The target was an archaeal nucleoside triphosphate pyrophosphatase.

Target sequence: MRVWLASASQRRCQWLNERLKHVECYALEGIDENIRQSTVGETVSEICRIKANAVPKNHGYDIVIVSDTLVEDPDDETQALGKPMNKEEALRMLLRIRGSTHKVWTGTAVLENGNWKFSLEHAVVKIDYFSDDVLVELIETGSWKGKAGGYDLAGQMGKYAYLVKGSESVVLGLSIEPFKHLLRKT

Starting minibinder: SSDETFEEFLEENGYDVEDLSKFQKLIMEIGEDLIEDFEEEYEDSEDYEEEKEKLKEILFGLAELFKRFSGDELKDLFEEFTELRLR

Folding the sequences together gives this model.
């Protein structure tokens, strides 16, 4: 069985390769992810649909997986927390999530036997309060670089971030229901 | 405030810029970097005045954070701050 994860995300790729065999990971080309809907959840759903529609019909795989993930602003369901471009944005984002909860939305679609199965779900992540000295350290070491919301569960923020609702795979970028039947039970 | 350093901006808003905490030092560094980046990017831009107003709003936000972490005010604000952040 040949699986294509149409994503350049190393975390998605690693997660799948630990649980499936023969997963090839590389992104679709030419996807405009700057599309916005009225809510973060709707935006994730629409981007995921756009990715599914861009998969070539003669791709040569048994399974194709597309996914999209956004971090919702804790105070505004219409705004996503993007990747900070500098230390000021990182400071602002970390202060917004420190001591609060926020949603992470993931849409995943799976092509199997010519049919797309779609799933949209969110996880709820709590960020414990951390001191200003810790905040300074997180910013100075660059823990925020390249990360939506300025954090990564597997990184330096991991000891302050707790999954309140939903699965860790959603935070990592996969909603597994459409391909759960393919996962090994061992 | 054209050509103003972030240190001068803070002094004009009533802050003692000596004896800084680690957090205040970070705020100072960020403010200076933003001013330098603004001057390099927008000095001759048609959007200069618009972008300057955006910068000022950011600098006021940084100044507010700077204010909350001075000396005895940090102790009092930390207690209030904890309550606000846990709501």
């Amino acid at each position: 069985m040949r699986v294509w994860l149409a994503s350049a995300s190393q975390r998605r790729c690693q997660w799948l390769n630990e649980r499936l065999k023969h997963v090839e990971c590389y992104a679709l080309e030419g996807i405009d992810e700057n599309i916005r809907q009225s809510t973060v959840g709707e935006t994730v759903s629409e981007i995921c649909r756009i990715k599914a529609n861009a998969v070539p019909k003669n791709h040569g795989y048994d399974i194709v997986i597309v996914s999209d993930t956004l971090v919702e602003d804790p105070d505004d369901e219409t705004q996503a927390l993007g990747k900070p471009m500098n230390k000021e944005e990182a400071l602002r984002m970390l202060l917004r999530i420190r001591g609060s909860t926020h949603k992470v939305w993931t849409g995943t679609a799976v092509l199997e036997n010519g049919n797309w199965k779609f799933s949209l779900e969110h996880a709820v992540v709590k960020i414990d309060y951390f001191s200003d000295d810790v905040l300074v350290e997180l910013i100075e070491t660059g823990s925020w670089k390249g990360k939506a919301g300025g954090y990564d569960l597997a990184g330096q923020m991991g000891k302050y971030a707790y999954l309140v609702k939903g699965s860790e795979s959603v935070v990592l970028g996969l909603s597994i229901e459409p391909f759960k039947h393919l996962l090994r039970k061992t | 405030s054209s050509d103003e350093t972030f240190e001068e901006f803070l002094e004009e808003n009533g802050y003692d810029v000596e004896d800084l905490s680690k957090f205040q030092k970070l705020i100072m560094e960020i403010g200076e970097d933003l001013i330098e980046d603004f001057e390099e990017e927008y000095e001759d831009s048609e959007d200069y005045e618009e972008e300057k107003e955006k910068l000022k709003e950011i600098l006021f936000g940084l100044a507010e954070l700077f204010k909350r972490f001075s000396g005895d005010e940090l102790k009092d604000l930390f207690e209030e701050f904890t309550e606000l952040r846990l709501r």

All structures and binding outcomes here are predictions from a modelled interface, not measurements.

## Design 1: I30A/I58L

Introduced into the starting binder, the first template, I30A/I58L severely impaired predicted binding, and no reliable pose emerged. Ile30, on the binder's helix 2, had rested against the target's Lys87, Glu88 and Leu91, and Ile58, on helix 3, against Glu88. Alanine probably left too little side chain to cover this patch.

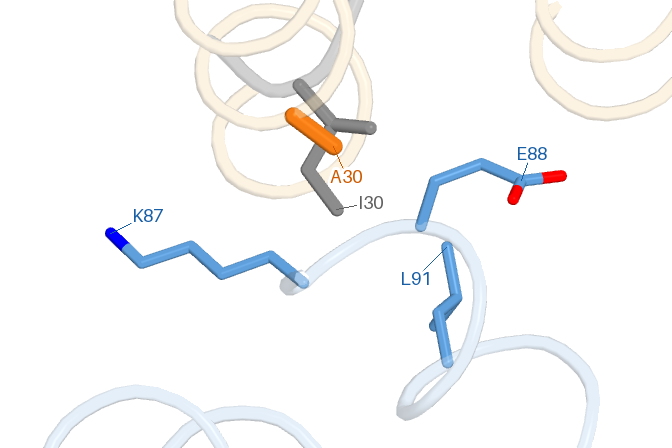
I30A beside target Lys87, Glu88 and Leu91, with the old side chain gray, the new one orange and target residues blue. The close-ups each come from a single predicted structure, whose polar contacts are dashed; the text goes by what most predictions agree on, which may be fewer bonds.

## Design 2: I27T/I30A/L62W

The I27T/I30A/L62W variant showed greatly reduced predicted binding and could not be placed with confidence. The binder's Ile27 had grazed target Leu91, and its Leu62 both Glu88 and Leu91. Truncating Ile30 was again a suspect, alongside polar threonine and bulky tryptophan.

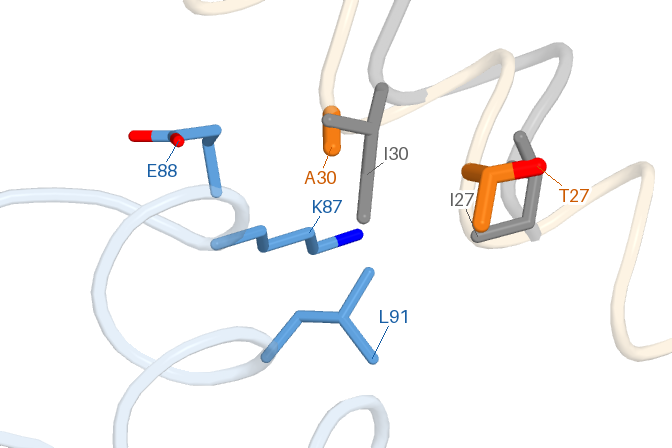
I30A and I27T with target Lys87, Glu88 and Leu91.

## Design 3: L26I/I27V

In the modelled complex, L26I/I27V bound far less favorably than the template, with an uncertain pose. The binder's Leu26 had lain against target Val136 and Ile139. Both edits preserved hydrophobicity, suggesting that shape mattered too: isoleucine branches nearer the backbone than leucine, and valine shortens the reach toward Leu91.

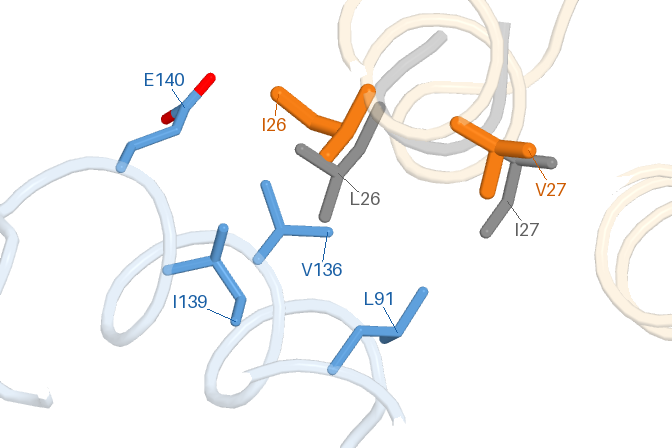
L26I and I27V with target Leu91, Val136, Ile139 and Glu140.

## Design 4: L26R/I58V/L65Q

With L26R/I58V/L65Q, the binder was expected to grip much more loosely, and its placement was unresolved. Arginine and glutamine replaced leucines that had met the target's nonpolar Val136, Ile139 and Leu95, plausibly spoiling the hydrophobic fit. Valine also shortened a side chain that had touched target Glu88.

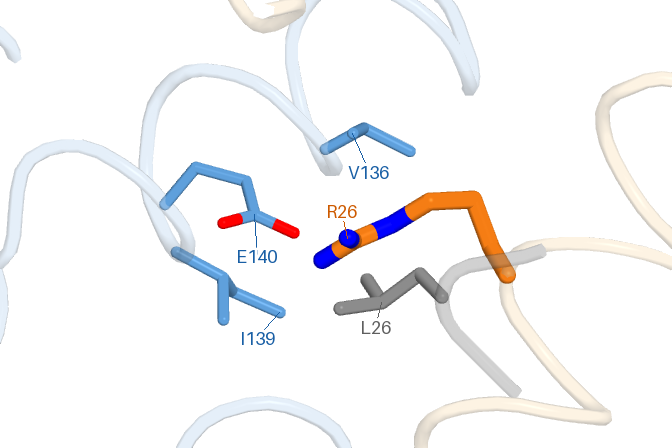
L26R laid onto the template's pose, with target Val136, Ile139 and Glu140.

## Design 5: L74K/D76E

Swapped into the template, L74K/D76E boosted predicted binding. Neither position, both on the binder's helix 4, had held a steady contact. Lys74 now formed a salt bridge with target Asp132, while Glu76 remained unengaged. The charge pair may have helped, though it was not tested alone. This design became the template.

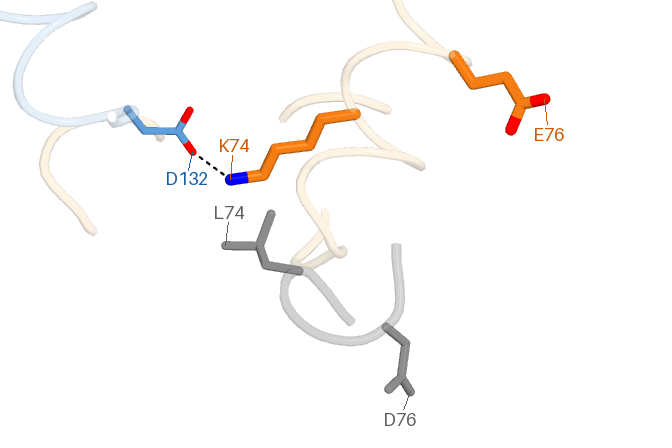
L74K and D76E with target Asp132, the old binder laid onto the new pose.

## Design 6: I30M/K74Q/R85K

The I30M/K74Q/R85K variant showed sharply reduced predicted binding. Met30 kept isoleucine's partners and also reached target Ile139, while neutral Gln74 only brushed Asp132. Lys85 lay against target Arg92, where Arg85 had brought a like charge close, and the binder's Phe81 gained a backbone hydrogen bond with Arg92. These additions did not offset whatever was lost, perhaps the salt bridge or isoleucine's more rigid fit.

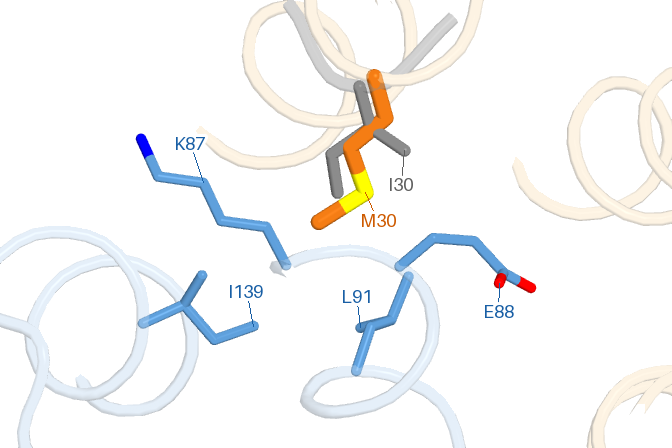
I30M with target Lys87, Glu88, Leu91 and Ile139.

## Design 7: L62K/T82Y/R85G

L62K/T82Y/R85G was computed to bind far less favorably than the template and gave no dependable pose. Lysine put a charge where Leu62 had skimmed target Leu91, and tyrosine enlarged a residue already touching target Arg92. Any relief from removing Arg85's charge near Arg92 was apparently outweighed.

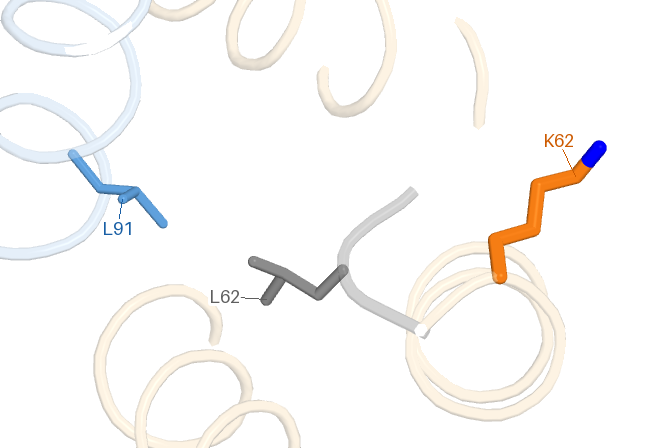
L62K laid onto the template's pose, with target Leu91.

## Design 8: L10I/K74G/F81S

Once L10I/K74G/F81S was made, the predicted grip tightened. Gly74 gave up the salt bridge with target Asp132, Ser81 lost phenylalanine's light contacts with Glu88 and Arg92, and position 10, on helix 1, still had no steady partner.

The pose shifted, however: the binder's Lys22 met target Val136, Leu65 gained Leu91, and Arg68 approached the like-charged Arg98. Smaller side chains on helix 4 may have let helices 2 and 3 settle better. The Lys74 bridge had proved dispensable, and this design became the template.

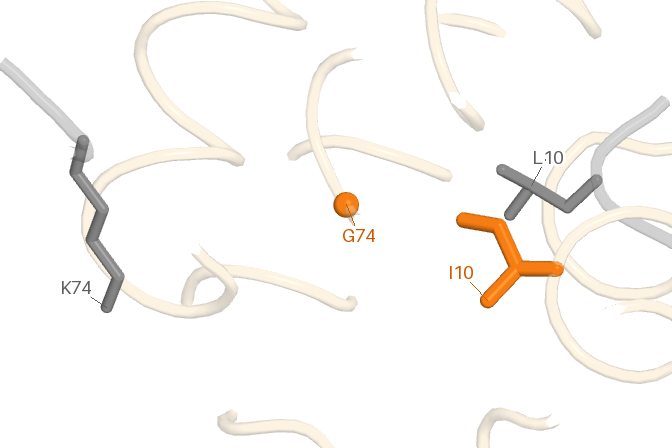
K74G and L10I, the old binder laid onto the new pose, with no target residue close enough to draw.

## Design 9: D33E/K67G/T82V

The D33E/K67G/T82V change strengthened predicted binding and was carried forward. Asp33 had lacked a steady partner, but glutamate, one methylene longer, formed a salt bridge with target Lys87. Positions 67 and 82 made no lasting contact before or after, so the added reach was the likeliest explanation, though it was not isolated.

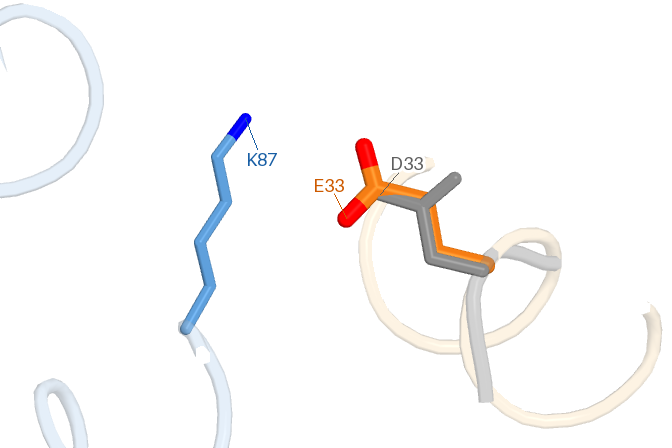
D33E with target Lys87.

## Design 10: L62N/L65V/F69L

The L62N/L65V/F69L variant showed reduced predicted binding. Asn62 hydrogen-bonded to target Glu88, but Val65 lost leucine's contacts with Leu91 and Leu95, and Leu69 lost phenylalanine's light touch on Asp132. The hydrogen bond seemed a poor exchange for nonpolar packing.

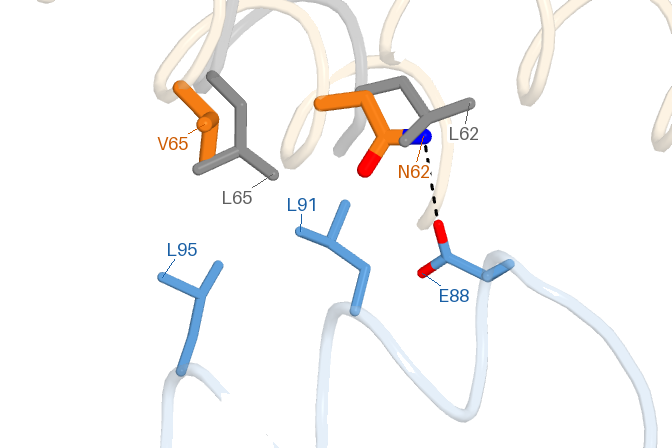
L62N and L65V with target Glu88, Leu91 and Leu95.

## Design 11: E29I/I30L/L62R

In the model, E29I/I30L/L62R bound much less favorably than the template, without a credible pose. Isoleucine removed Glu29's carboxylate, which had paired with target Lys87 despite lying near the acidic Glu140. Leu30 reshaped a central contact, and Arg62 placed a charge near target Leu91. Any of the three could have been responsible.

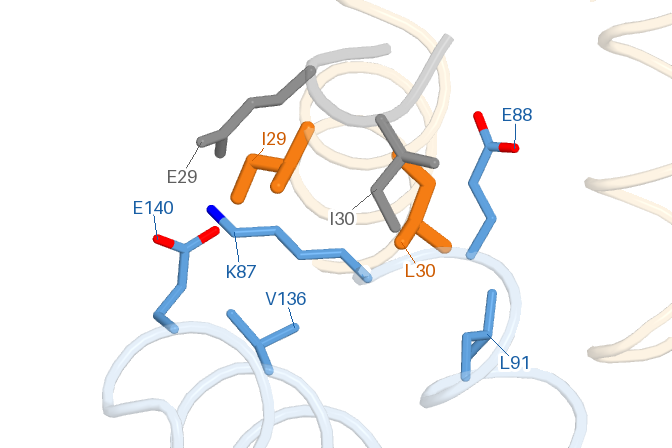
I30L and E29I with target Lys87, Glu88, Leu91, Val136 and Glu140.

## Design 12: L26W/E33Q/R68M

With L26W/E33Q/R68M, the expected grip was far looser. Trp26 kept target Val136 and Ile139, added Leu91 and hydrogen-bonded to Glu140. Elsewhere, the binder's Gly61 gained a backbone hydrogen bond with target Arg92, and Leu62 pressed on Glu88.

Yet Gln33 and the unedited Glu29 both lost target Lys87, Met68 lacked the salt bridge Arg68 had been making with Asp132, and Ile30 slipped off Glu88. The broken charge pairs probably cost more than the large ring gained.

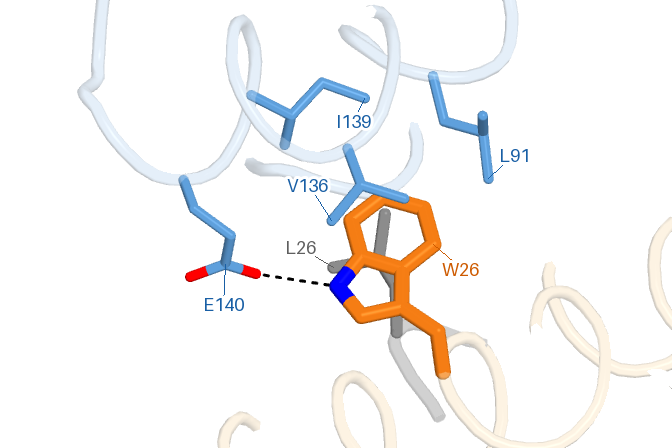
L26W with target Leu91, Val136, Ile139 and Glu140.

## Design 13: F23D/I27A/R68I

Placed in the template, F23D/I27A/R68I badly impaired predicted binding and left the pose undetermined. The binder's Phe23 had covered target Asp132, Leu135 and Val136. Aspartate offered little nonpolar surface and likely repelled Asp132, just as Ile68 removed that residue's positive partner. Ala27 also shortened the reach toward target Leu91.

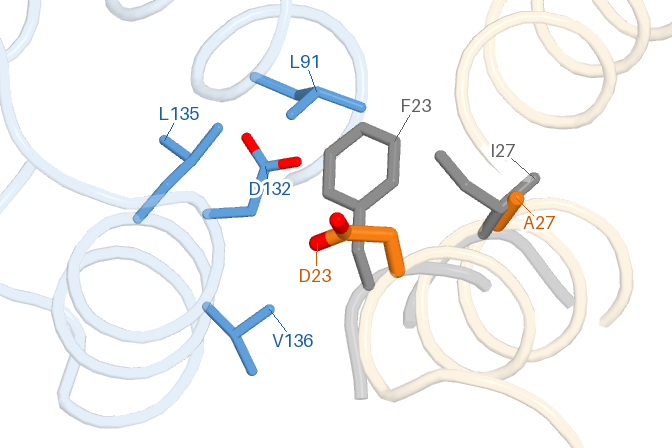
F23D and I27A laid onto the template's pose, with target Leu91, Asp132, Leu135 and Val136.

## Design 14: F23P/L26W/E33W

The F23P/L26W/E33W variant showed much weaker predicted binding, with no trustworthy pose. Proline removed Phe23's aromatic surface and may have distorted helix 2. Trp26 added bulk beside target Val136 and Ile139, and Trp33 could not form a salt bridge with Lys87.

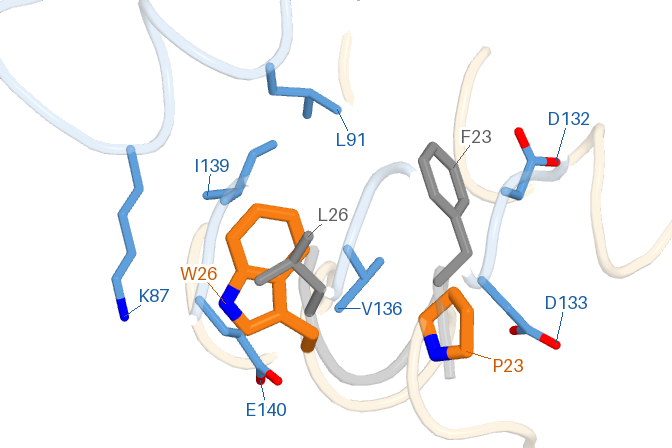
L26W and F23P with target residues including Asp132, Val136 and Ile139.

## Design 15: E33A/L34G/L65R

E33A/L34G/L65R was modelled to bind less favorably than the template. Ala33 lost the bridge to target Lys87, Gly34 lost leucine's contact with Glu88, and Arg65 kept Leu95 but not Leu91. Each edit removed a contact, so the cost may have been shared.

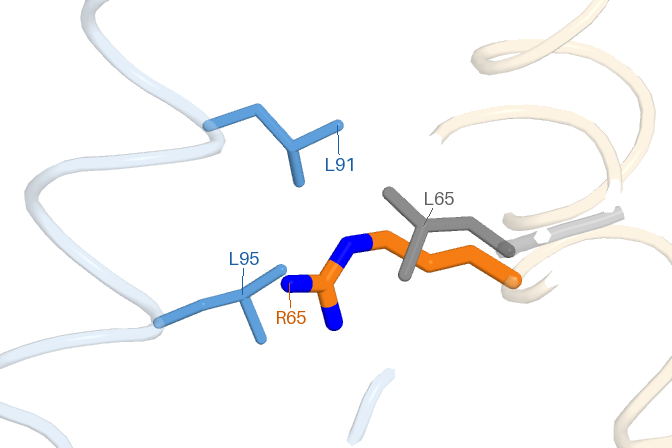
L65R with target Leu91 and Leu95.

## The final binder

Design 9 was the best overall, with a confidently modelled interface and far stronger predicted binding than the start. It carried L10I/D33E/K67G/L74G/D76E/F81S/T82V.

Final sequence: SSDETFEEFIEENGYDVEDLSKFQKLIMEIGEELIEDFEEEYEDSEDYEEEKEKLKEILFGLAELFGRFSGDEGKELFEESVELRLR

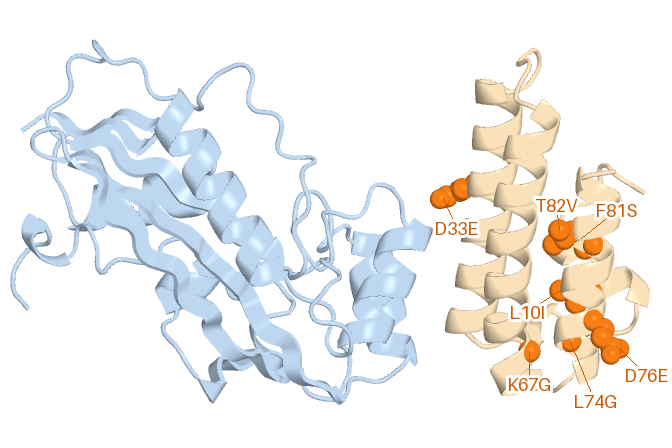
The final complex, with the target pale blue, the binder pale orange and side chains that differ from the start as orange spheres.

The predictions favored closely fitted nonpolar side chains on the binder's helices 2 and 3. Phe23 and Leu26 covered the target surface around Leu135, Val136 and Ile139, with Lys22 also on Val136. Ile30 lay across Lys87, Glu88 and Leu91, Leu34 and Ile58 met Glu88, and Leu65 spanned Leu91 and Leu95. Around this core, the models favored glutamates at binder positions 29 and 33 for target Lys87, and arginine at 68 for Asp132. Helix 4 needed no steady contact.

Every design that replaced the binder's Phe23, Leu26, Ile27, Ile30, Leu62 or Leu65 fared worse, even with similar side chains, although edits always came in groups and individual effects remained uncertain. The predictions thus argued against shrinking, enlarging or charging these residues, and against trading the final salt bridges for extra bulk.